Student: The target is a twitching motility family protein, and its site mixes greasy side chains with arginines and a strand offering backbone hydrogen bonds. How does a minibinder cover nonpolar surface with so much charge nearby?

The target sequence is MLATLHTRGAAQAVERLVDSFPAQEKDPVRNQLAGSLRAVLSQKLEVDKQEGRVALFELLINTPAVGNLIREGKTHQLPHVIQTGQQVGMLTFQQSYQQRVGEGRL

The starting binder is DEEEERLRRAIRRMMENFLENFEAAERYLRERGLNREVYGQAAIFAPLEGDPDRYLVIAFLADVDDPDERYLLGFTVDIDTGEVEFLEIRRQ

Co-folded model of the target and the binder:
């Protein structure tokens, strides 16, 4: 997993959006996101076995637990929530990688 | 749960058409004087007020050659067809 173009995941995307607002608006923005955001999809590209590119995805679904973490600015706890949230459709990059291995792409 | 299924469908369409959608985004950028090859790092999905058939999407784009050259691209996506409508772009 060298030489990839990537975000740092769904948690970082949430923080990057909040960071685009002035400091006095960041907490109101977190509160608004907690209520209105539905999903975050992050992508990174890997080189597959055929030397082409394959996308890996990380998917965060906004649940009440996720919303509370976003509202409180505790986005560092989101990776664990994603990892244990497969039944509601969440997916980590590592789980996406394993899917690509199962498909023979990686 | 009907709303969850619609969200999952919209996300699936974005995943399936990720690169194609960003070729359209590159055309949109070029029309605004931003001659950049970009790739999508992330997308945030939210309900579009007044239109239950579309989601608002905020996409995080980065220049292929300079990952510090970043943009926020706002667009909407039709849940059933995957059609996109571009709203605006801002340098981050």
């Amino acid at each position: 997993m060298l030489a990839t173009l990537h975000t740092r995941g769904a948690a970082q995307a949430v923080e990057r959006l909040v960071d685009s607002f002035p400091a006095q608006e960041k907490d109101p923005v977190r509160n608004q996101l907690a209520g209105s955001l539905r999903a975050v999809l992050s992508q990174k590209l890997e080189v597959d076995k055929q030397e082409g590119r394959v996308a890996l995805f990380e998917l965060l679904i906004n649940t009440p637990a996720v919303g509370n973490l976003i509202r409180e600015g505790k986005t560092h706890q989101l990776p664990h929530v994603i990892q244990t949230g497969q039944q509601v459709g969440m997916l980590t990059f590592q789980q996406s990688y394993q899917q690509r291995v199962g498909e023979g792409r990686l | 749960d009907e709303e969850e299924e619609r969200l999952r469908r919209a996300i699936r369409r974005m995943m399936e058409n990720f690169l194609e959608n960003f070729e359209a985004a590159e055309r949109y950028l070029r029309e605004r004087g931003l001659n950049r090859e970009v790739y999508g790092q992330a997308a945030i999905f939210a309900p579009l007020e007044g239109d239950p058939d579309r989601y608002l999407v905020i996409a995080f784009l980065a220049d292929v050659d300079d990952p510090d050259e970043r943009y926020l691209l706002g667009f909407t996506v039709d849940i059933d067809t995957g059609e996109v409508e571009f709203l605006e772009i801002r340098r981050q």

Tutor: Every structure and effect we discuss is computed, and none is measured. Initially, the binder's first helix lies across target Ala39, Leu41 and Phe57, while its second strand pairs with the target's backbone. Swaps always name binder residues, and each candidate is compared with the best design so far, the template.

Student: Are Tyr39Phe, Ile44Asp and Pro47Asp likely to make the binder stickier?

Tutor: No, likely far less sticky. On the second strand, Ile44 nestles against target Leu17, Leu37 and Val40, whereas aspartate finds no lasting partner, and the binder shifts. In the loops, Phe39 only grazes target Leu45, and Asp47 has less contact with target Arg38 than proline does. Charge facing a greasy patch is a plausible culprit.

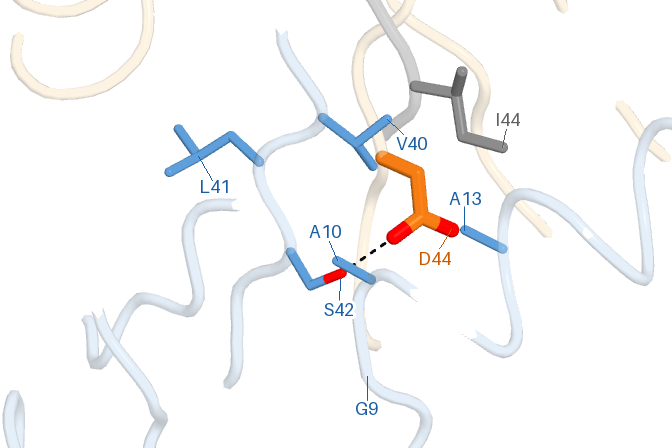
Ile44Asp is shown near target Val40 and Leu41, with the old binder overlaid on the new pose, the old side chain gray, the new one orange and target residues blue. Throughout, dashed lines are the polar contacts of just the one model drawn; the text follows the consensus of the predictions, so the two can differ.

Student: Could Met15Arg give a tighter hold?

Tutor: Yes, a tighter hold is predicted, and this becomes the template. Both side chains reach from the first helix to target Leu41 and Phe57. Arginine's long hydrocarbon stem can stand in for methionine, but the unchanged contacts don't explain the gain.

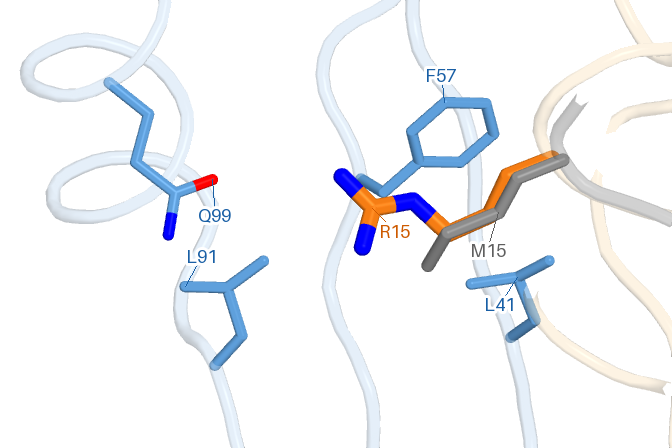
Met15Arg is shown beside target Leu41 and Phe57.

Student: If we introduce Phe18His, Tyr55Asp and Phe60Asp, should we expect improvement?

Tutor: No, expect a steep decline. On the third strand, Asp55 and Asp60 form salt bridges with target Arg38 and Arg16, respectively, but Phe60's contacts with target Ala13 and Leu17 disappear. Helix position 18 trades target Gln43 for Ala55. The new charge pairs seemingly cannot repay the lost nonpolar contact and several lost hydrogen bonds to target Arg16.

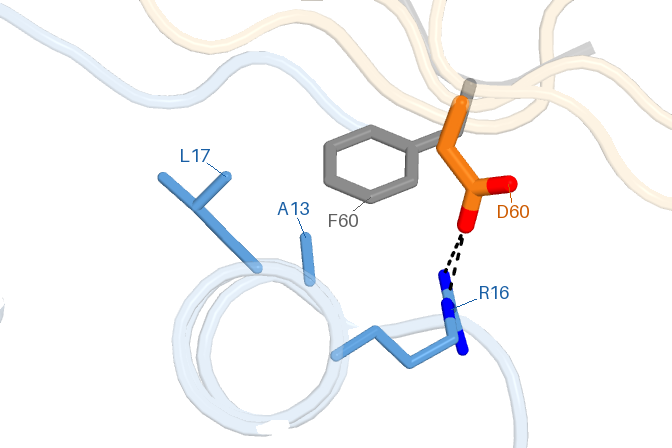
Phe60Asp is shown with target Ala13, Arg16 and Leu17.

Student: Does the Ala42Thr, Phe60Asp and Arg70Trp variant gain or lose affinity?

Tutor: It loses much of its predicted affinity. Thr42, on the second strand, adds a hydrogen bond to target Ser42, and Trp70, on the fourth, removes a positive charge beside target Arg16. Yet Asp60 again abandons target Ala13 and Leu17, making this shared swap the leading suspect.

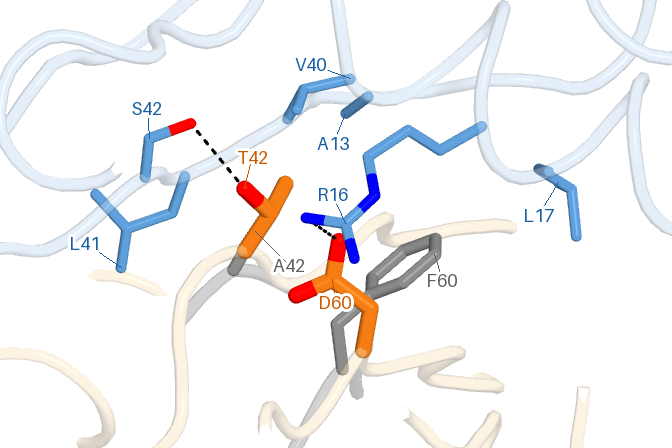
Ala42Thr and Phe60Asp are shown with target Ala13, Arg16, Leu17 and Ser42.

Student: Sort Phe18Ala with Arg36Val and Ala46Pro: stronger binder, weaker binder or no change?

Tutor: A much stronger binder in the prediction, so all three enter the template. Ala18 meets target Phe57 where phenylalanine meets Gln43, Pro46 firms up a faint second-strand contact with target Arg38, and position 36 stays off the interface. The binder settles differently, bringing its Leu19 against target Leu45 and Arg53 and pairing its Gly40 backbone with that of target Gln43. A smaller helix residue or a stiffer backbone might allow this, but neither is tested alone.

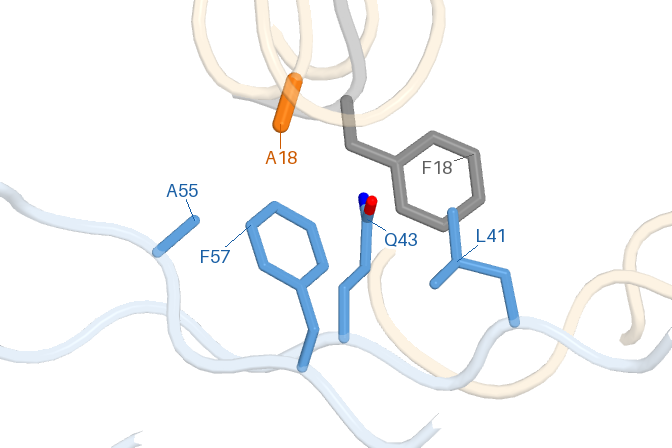
Phe18Ala is shown among target Leu41, Gln43, Ala55 and Phe57.

Student: Determine whether binding rises after Arg15Lys, Phe22Tyr and Gln41Leu.

Tutor: No, predicted binding stays flat, so the template stands. The conservative helix swaps preserve contacts, Lys15 with target Leu41 and Phe57, and Tyr22 with target Leu45. On the second strand, leucine gives up glutamine's hydrogen bond to target Gly9 but rests against target Gln12, Ala13 and Ser42, perhaps an even trade.

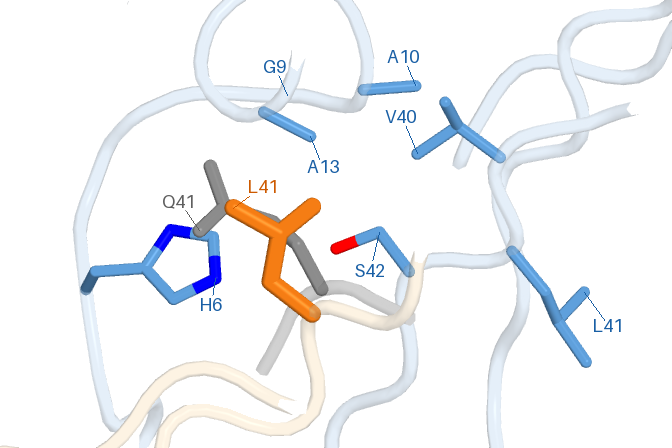
Gln41Leu is shown near target Gly9, Ala13 and Ser42.

Student: Are Ile11Asn, Tyr39Arg and Phe45His likely to make it stickier?

Tutor: No, likely unchanged. Helix position 11 leaves target Leu59, and strand position 45 stops nestling among target Leu33, Ser36 and Leu37. The binder repositions, and backbone hydrogen bonds may compensate: Arg39 with target Gln43, and His45 with target Ser36 and Arg38.

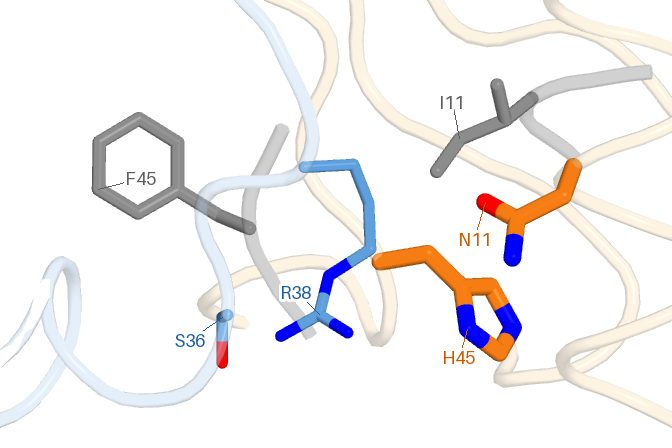
Phe45His and Ile11Asn are shown with target Ser36 and Arg38, the old binder overlaid on the new pose.

Student: Could Leu7Pro, Phe60Met and Arg70Glu tighten the hold?

Tutor: No, the modelled hold is looser. Glu70 replaces a like-charge encounter with salt bridges to target Arg8 and Arg16. However, Pro7 loses leucine's contact with target Arg38, and Met60 loses the ring's contact with target Arg16. Proline, lacking a backbone amide hydrogen, may also disturb the first helix.

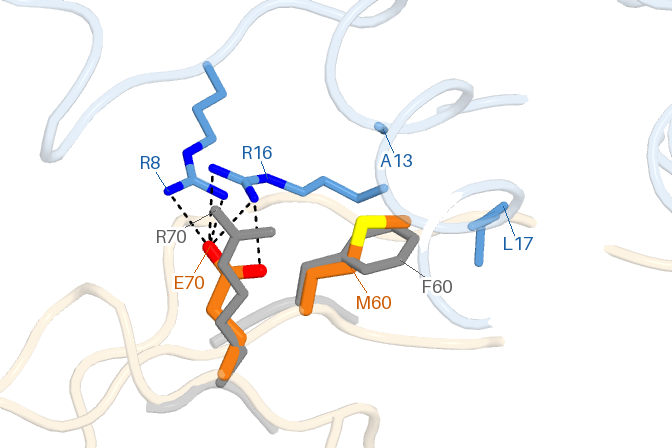
Phe60Met and Arg70Glu are shown with target Arg8, Ala13, Arg16 and Leu17.

Student: Should we expect improvement from Arg15Val, Glu23Asn and Ala43Leu?

Tutor: No, expect a decline. Leu43, on the second strand, reaches target Leu17, Leu37 and Val40, which alanine only skims, and Val15 still meets target Leu41 and Phe57. But Asn23 forfeits the helix's salt bridge to target Arg53. That loss, or giving up binder Arg15, may outweigh the extra packing.

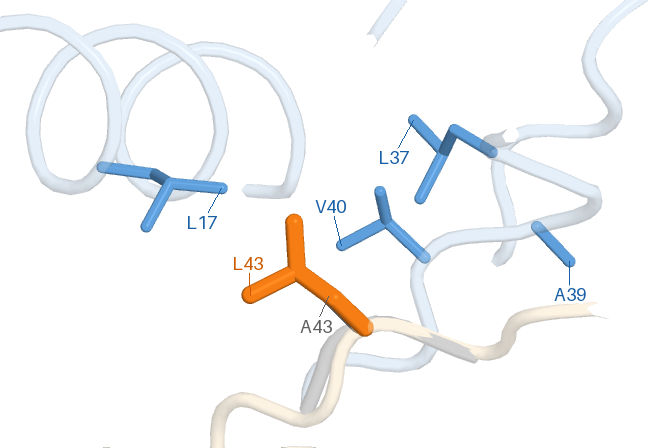
Ala43Leu is shown with target Leu17, Leu37, Ala39 and Val40.

Student: Tell me whether the Leu7Phe, Ile11Leu and Phe22His candidate gains or loses affinity.

Tutor: Neither; computed affinity is about the same. Phe7 keeps target Arg38 and adds Ala39 and Ile61, while Leu11 and His22 retain target Leu59 and Leu45, respectively. The helix touches more surface without evident benefit, so these swaps stay out.

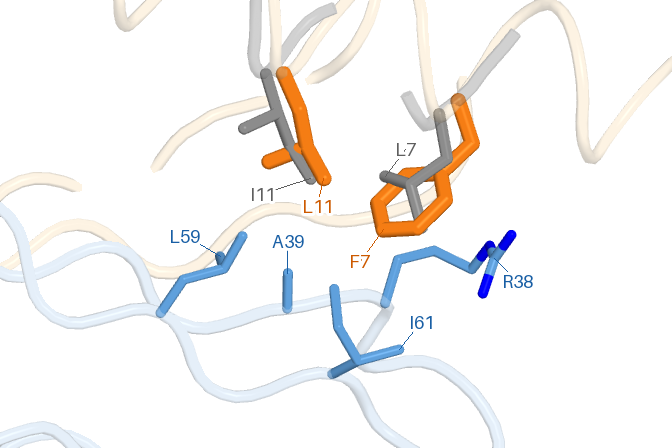
Leu7Phe and Ile11Leu are shown with target Arg38, Ala39, Leu59 and Ile61.

Student: Which bin takes Arg15Tyr, Phe22Leu and Phe60Met: stronger, weaker or no change?

Tutor: Weaker, by prediction. All three positions keep their target partners, although binder Leu19 loses touch with target Arg53. The contacts explain little here; having the same neighbours need not mean fitting them equally well.

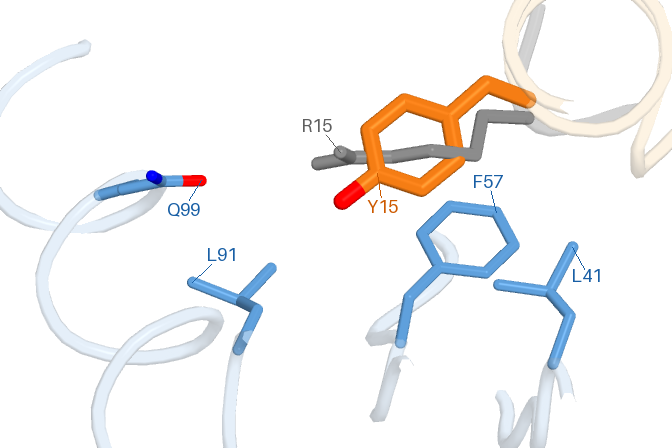
Arg15Tyr is shown beside target Leu41 and Phe57.

Student: Does binding rise after Leu19Gln, Phe45Ile and Phe60Met?

Tutor: No, predicted binding falls sharply. Gln19 only brushes target Leu45 and Arg53, which leucine covers. As the binder moves, Ile45 exchanges the ring's contacts with target Leu33, Ser36 and Leu37 for backbone bonds to Arg38 and Ala39, and Met60 comes away from the target. Weakening several nonpolar anchors together probably accounts for the drop.

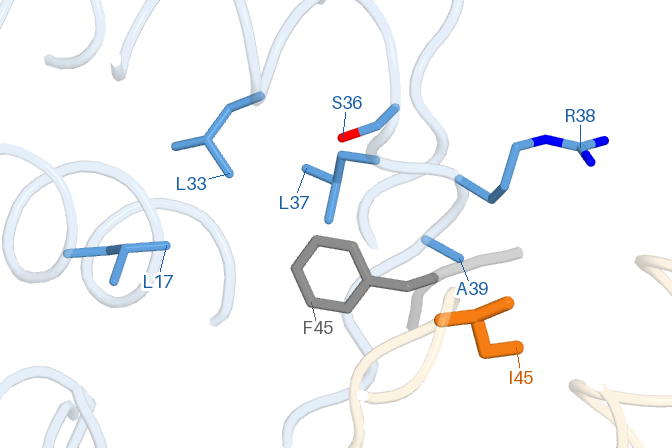
Phe45Ile is shown with target Leu33, Ser36, Leu37 and Arg38.

Student: Is Gln41Lys likely to make the binder stickier?

Tutor: No, likely less sticky. Lysine lies along target Gly9, Gln12 and Ala13 but loses glutamine's contact with target Arg8 and its hydrogen bond to the Gly9 backbone. The earlier leucine candidate loses those too without declining, so positive charge near target Arg8 and Arg16 seems the better explanation.

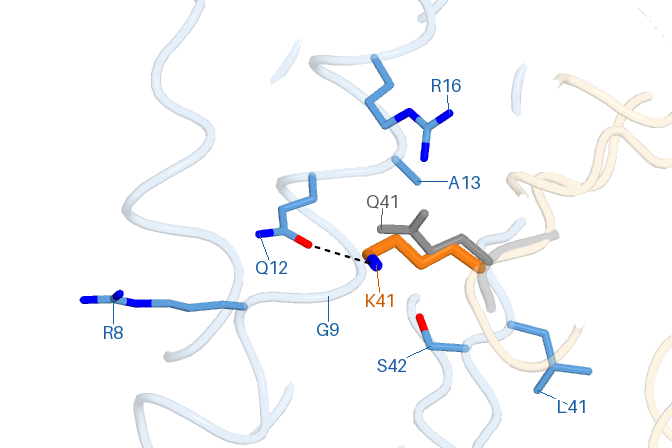
Gln41Lys is shown among target Arg8, Gly9, Gln12, Ala13 and Arg16.

Student: Could Phe22Arg, Tyr39Glu and Glu69Arg give a tighter hold?

Tutor: Yes, a tighter hold is expected, and all three join the template. Where tyrosine hardly reaches target Arg8, Glu39 forms salt bridges with both Arg8 and Arg16. Arg22 maintains contact with target Leu45 and adds a hydrogen bond to target Gln43, while loop position 69 stays clear of the target. The new polar links plausibly help, though their shares cannot be separated.

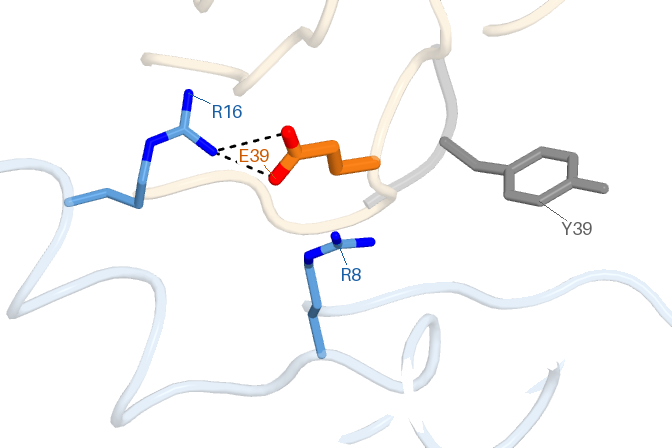
Tyr39Glu is shown with target Arg8 and Arg16, the old binder overlaid on the new pose.

Student: If we introduce Arg70Met, should the binder improve?

Tutor: No, expect no meaningful change. Methionine removes the like charge beside target Arg16 but makes only glancing contact there. Binder Gln92 loses its hydrogen bonds to that arginine while binder Gln41 gains one, so the effects may cancel.

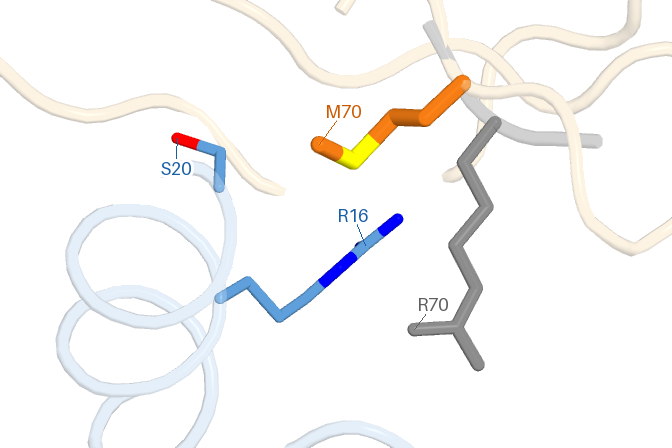
Arg70Met is shown near target Arg16 and Ser20.

Student: Does the Ile44Ser, Leu61Arg and Leu72Arg variant gain or lose affinity?

Tutor: It loses predicted affinity heavily. Ser44 lacks isoleucine's backbone pairing with target Arg38 and Ala39, third-strand position 61 loses its backbone bond to target Arg16, and fourth-strand position 72 remains marginal. The binder shifts, breaking its Glu39 bridge to target Arg8. Side chains can influence backbone bonds, and these hydrophobic ones may keep the sheet in shape for pairing.

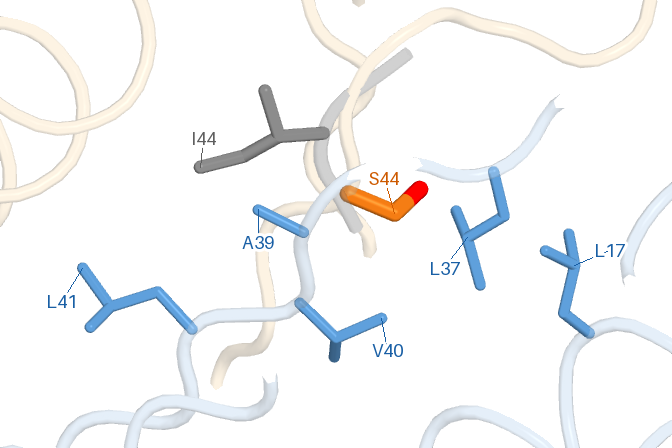
Ile44Ser is shown with target Leu37, Ala39, Val40 and Leu41.

Student: Sort Glu39Asp with Gln41His and Leu72Met: stronger, weaker or no change?

Tutor: No change is predicted. The shorter Asp39 keeps the bridge to target Arg16 but misses Arg8. His41 hydrogen-bonds to target Ser42 instead of Gly9, and Met72 stays at the fringe. This region appears to accept more than one polar arrangement.

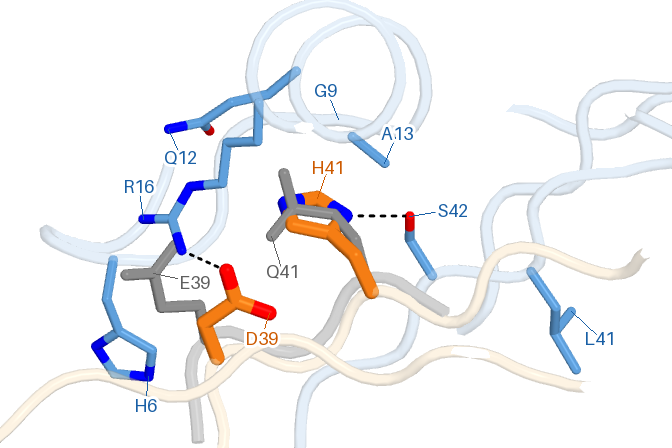
Gln41His and Glu39Asp are shown with target Gly9, Ala13, Arg16 and Ser42.

Student: Determine whether binding rises after Tyr71Phe.

Tutor: No, computed binding stays flat. Either ring on the fourth strand scarcely meets target Arg16, so the hydroxyl apparently contributes little.

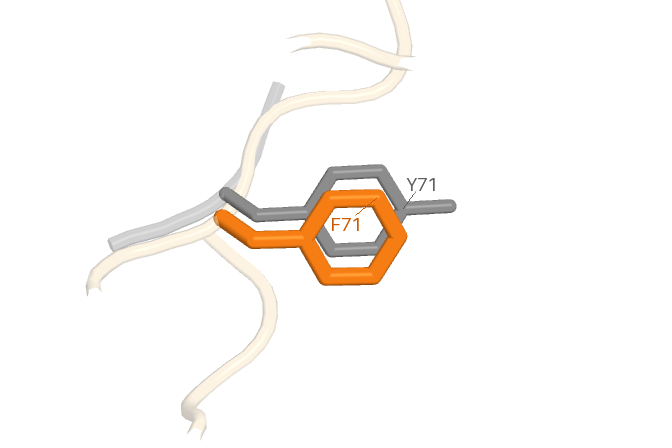
Tyr71Phe is shown with no target residue near enough to draw.

Student: Are Ala42Val, Phe45Lys and Phe60Tyr likely to make it stickier?

Tutor: No, likely less sticky. Val42 keeps its backbone pairing with target Leu41 and adds side-chain contact, while Tyr60 retains the ring's partners and hydrogen-bonds to the backbone of target Ala13. Lys45, however, vacates the patch formed by target Leu17, Leu33 and Leu37. A charged group suits those leucines poorly, which probably outweighs the additions.

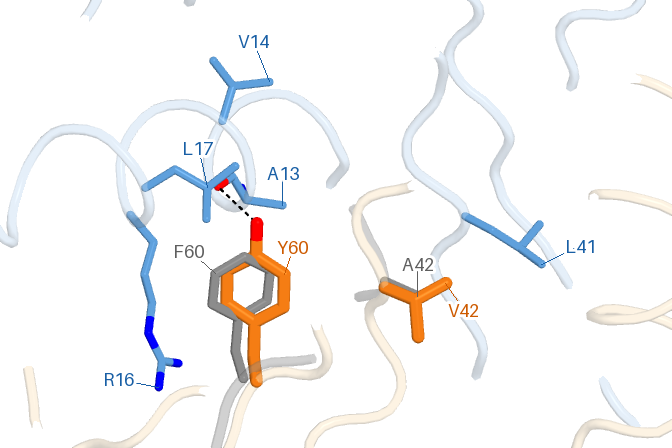
Phe60Tyr and Ala42Val are shown with target Ala13, Arg16, Leu17 and Leu41.

Student: Which design comes out best overall?

Tutor: The template carrying Met15Arg, Phe18Ala, Phe22Arg, Arg36Val, Tyr39Glu, Ala46Pro and Glu69Arg. It is predicted to bind far better than the start, with a confidently modelled interface.

Its sequence is DEEEERLRRAIRRMRENALENREAAERYLRERGLNVEVEGQAAIFPPLEGDPDRYLVIAFLADVDDPDRRYLLGFTVDIDTGEVEFLEIRRQ

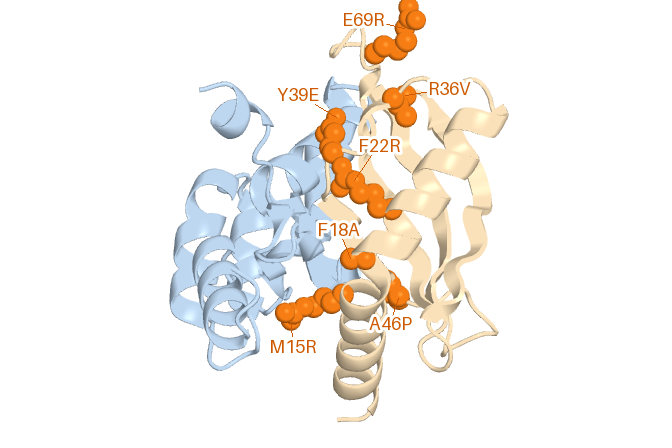
The final complex shows the target in pale blue and the binder in pale orange, with side chains that differ from the start as orange spheres.

Student: So what does this target want from a binder?

Tutor: The predictions favor backbone pairing flanked by nonpolar contacts. Binder Gly40, Ala42 and Ile44 pair with the target strand running from Arg38 to Gln43. Beside them, binder Phe45 covers target Leu17, Leu33 and Leu37, and binder Phe60 covers target Ala13, Arg16 and Leu17.

Along the binder's helix, they favor a long, positive side chain at 15 over target Leu41 and Phe57, and leucine at 19 against target Leu45. Small Ala18 and rigid Pro46 belong to the largest gain, although only as part of a group. Around the edges, the favored design pairs acids at binder positions 23 and 39 with target arginines, and its Arg22 with target Gln43.

They argue against lysine at binder positions 41 and 45, and against aspartate or serine at 44. Every candidate replacing Phe60 also declines. Of those warnings, only Gln41Lys rests on a lone swap. Overall, new salt bridges accompany a predicted gain only when the nonpolar anchors and strand pairing stay in place.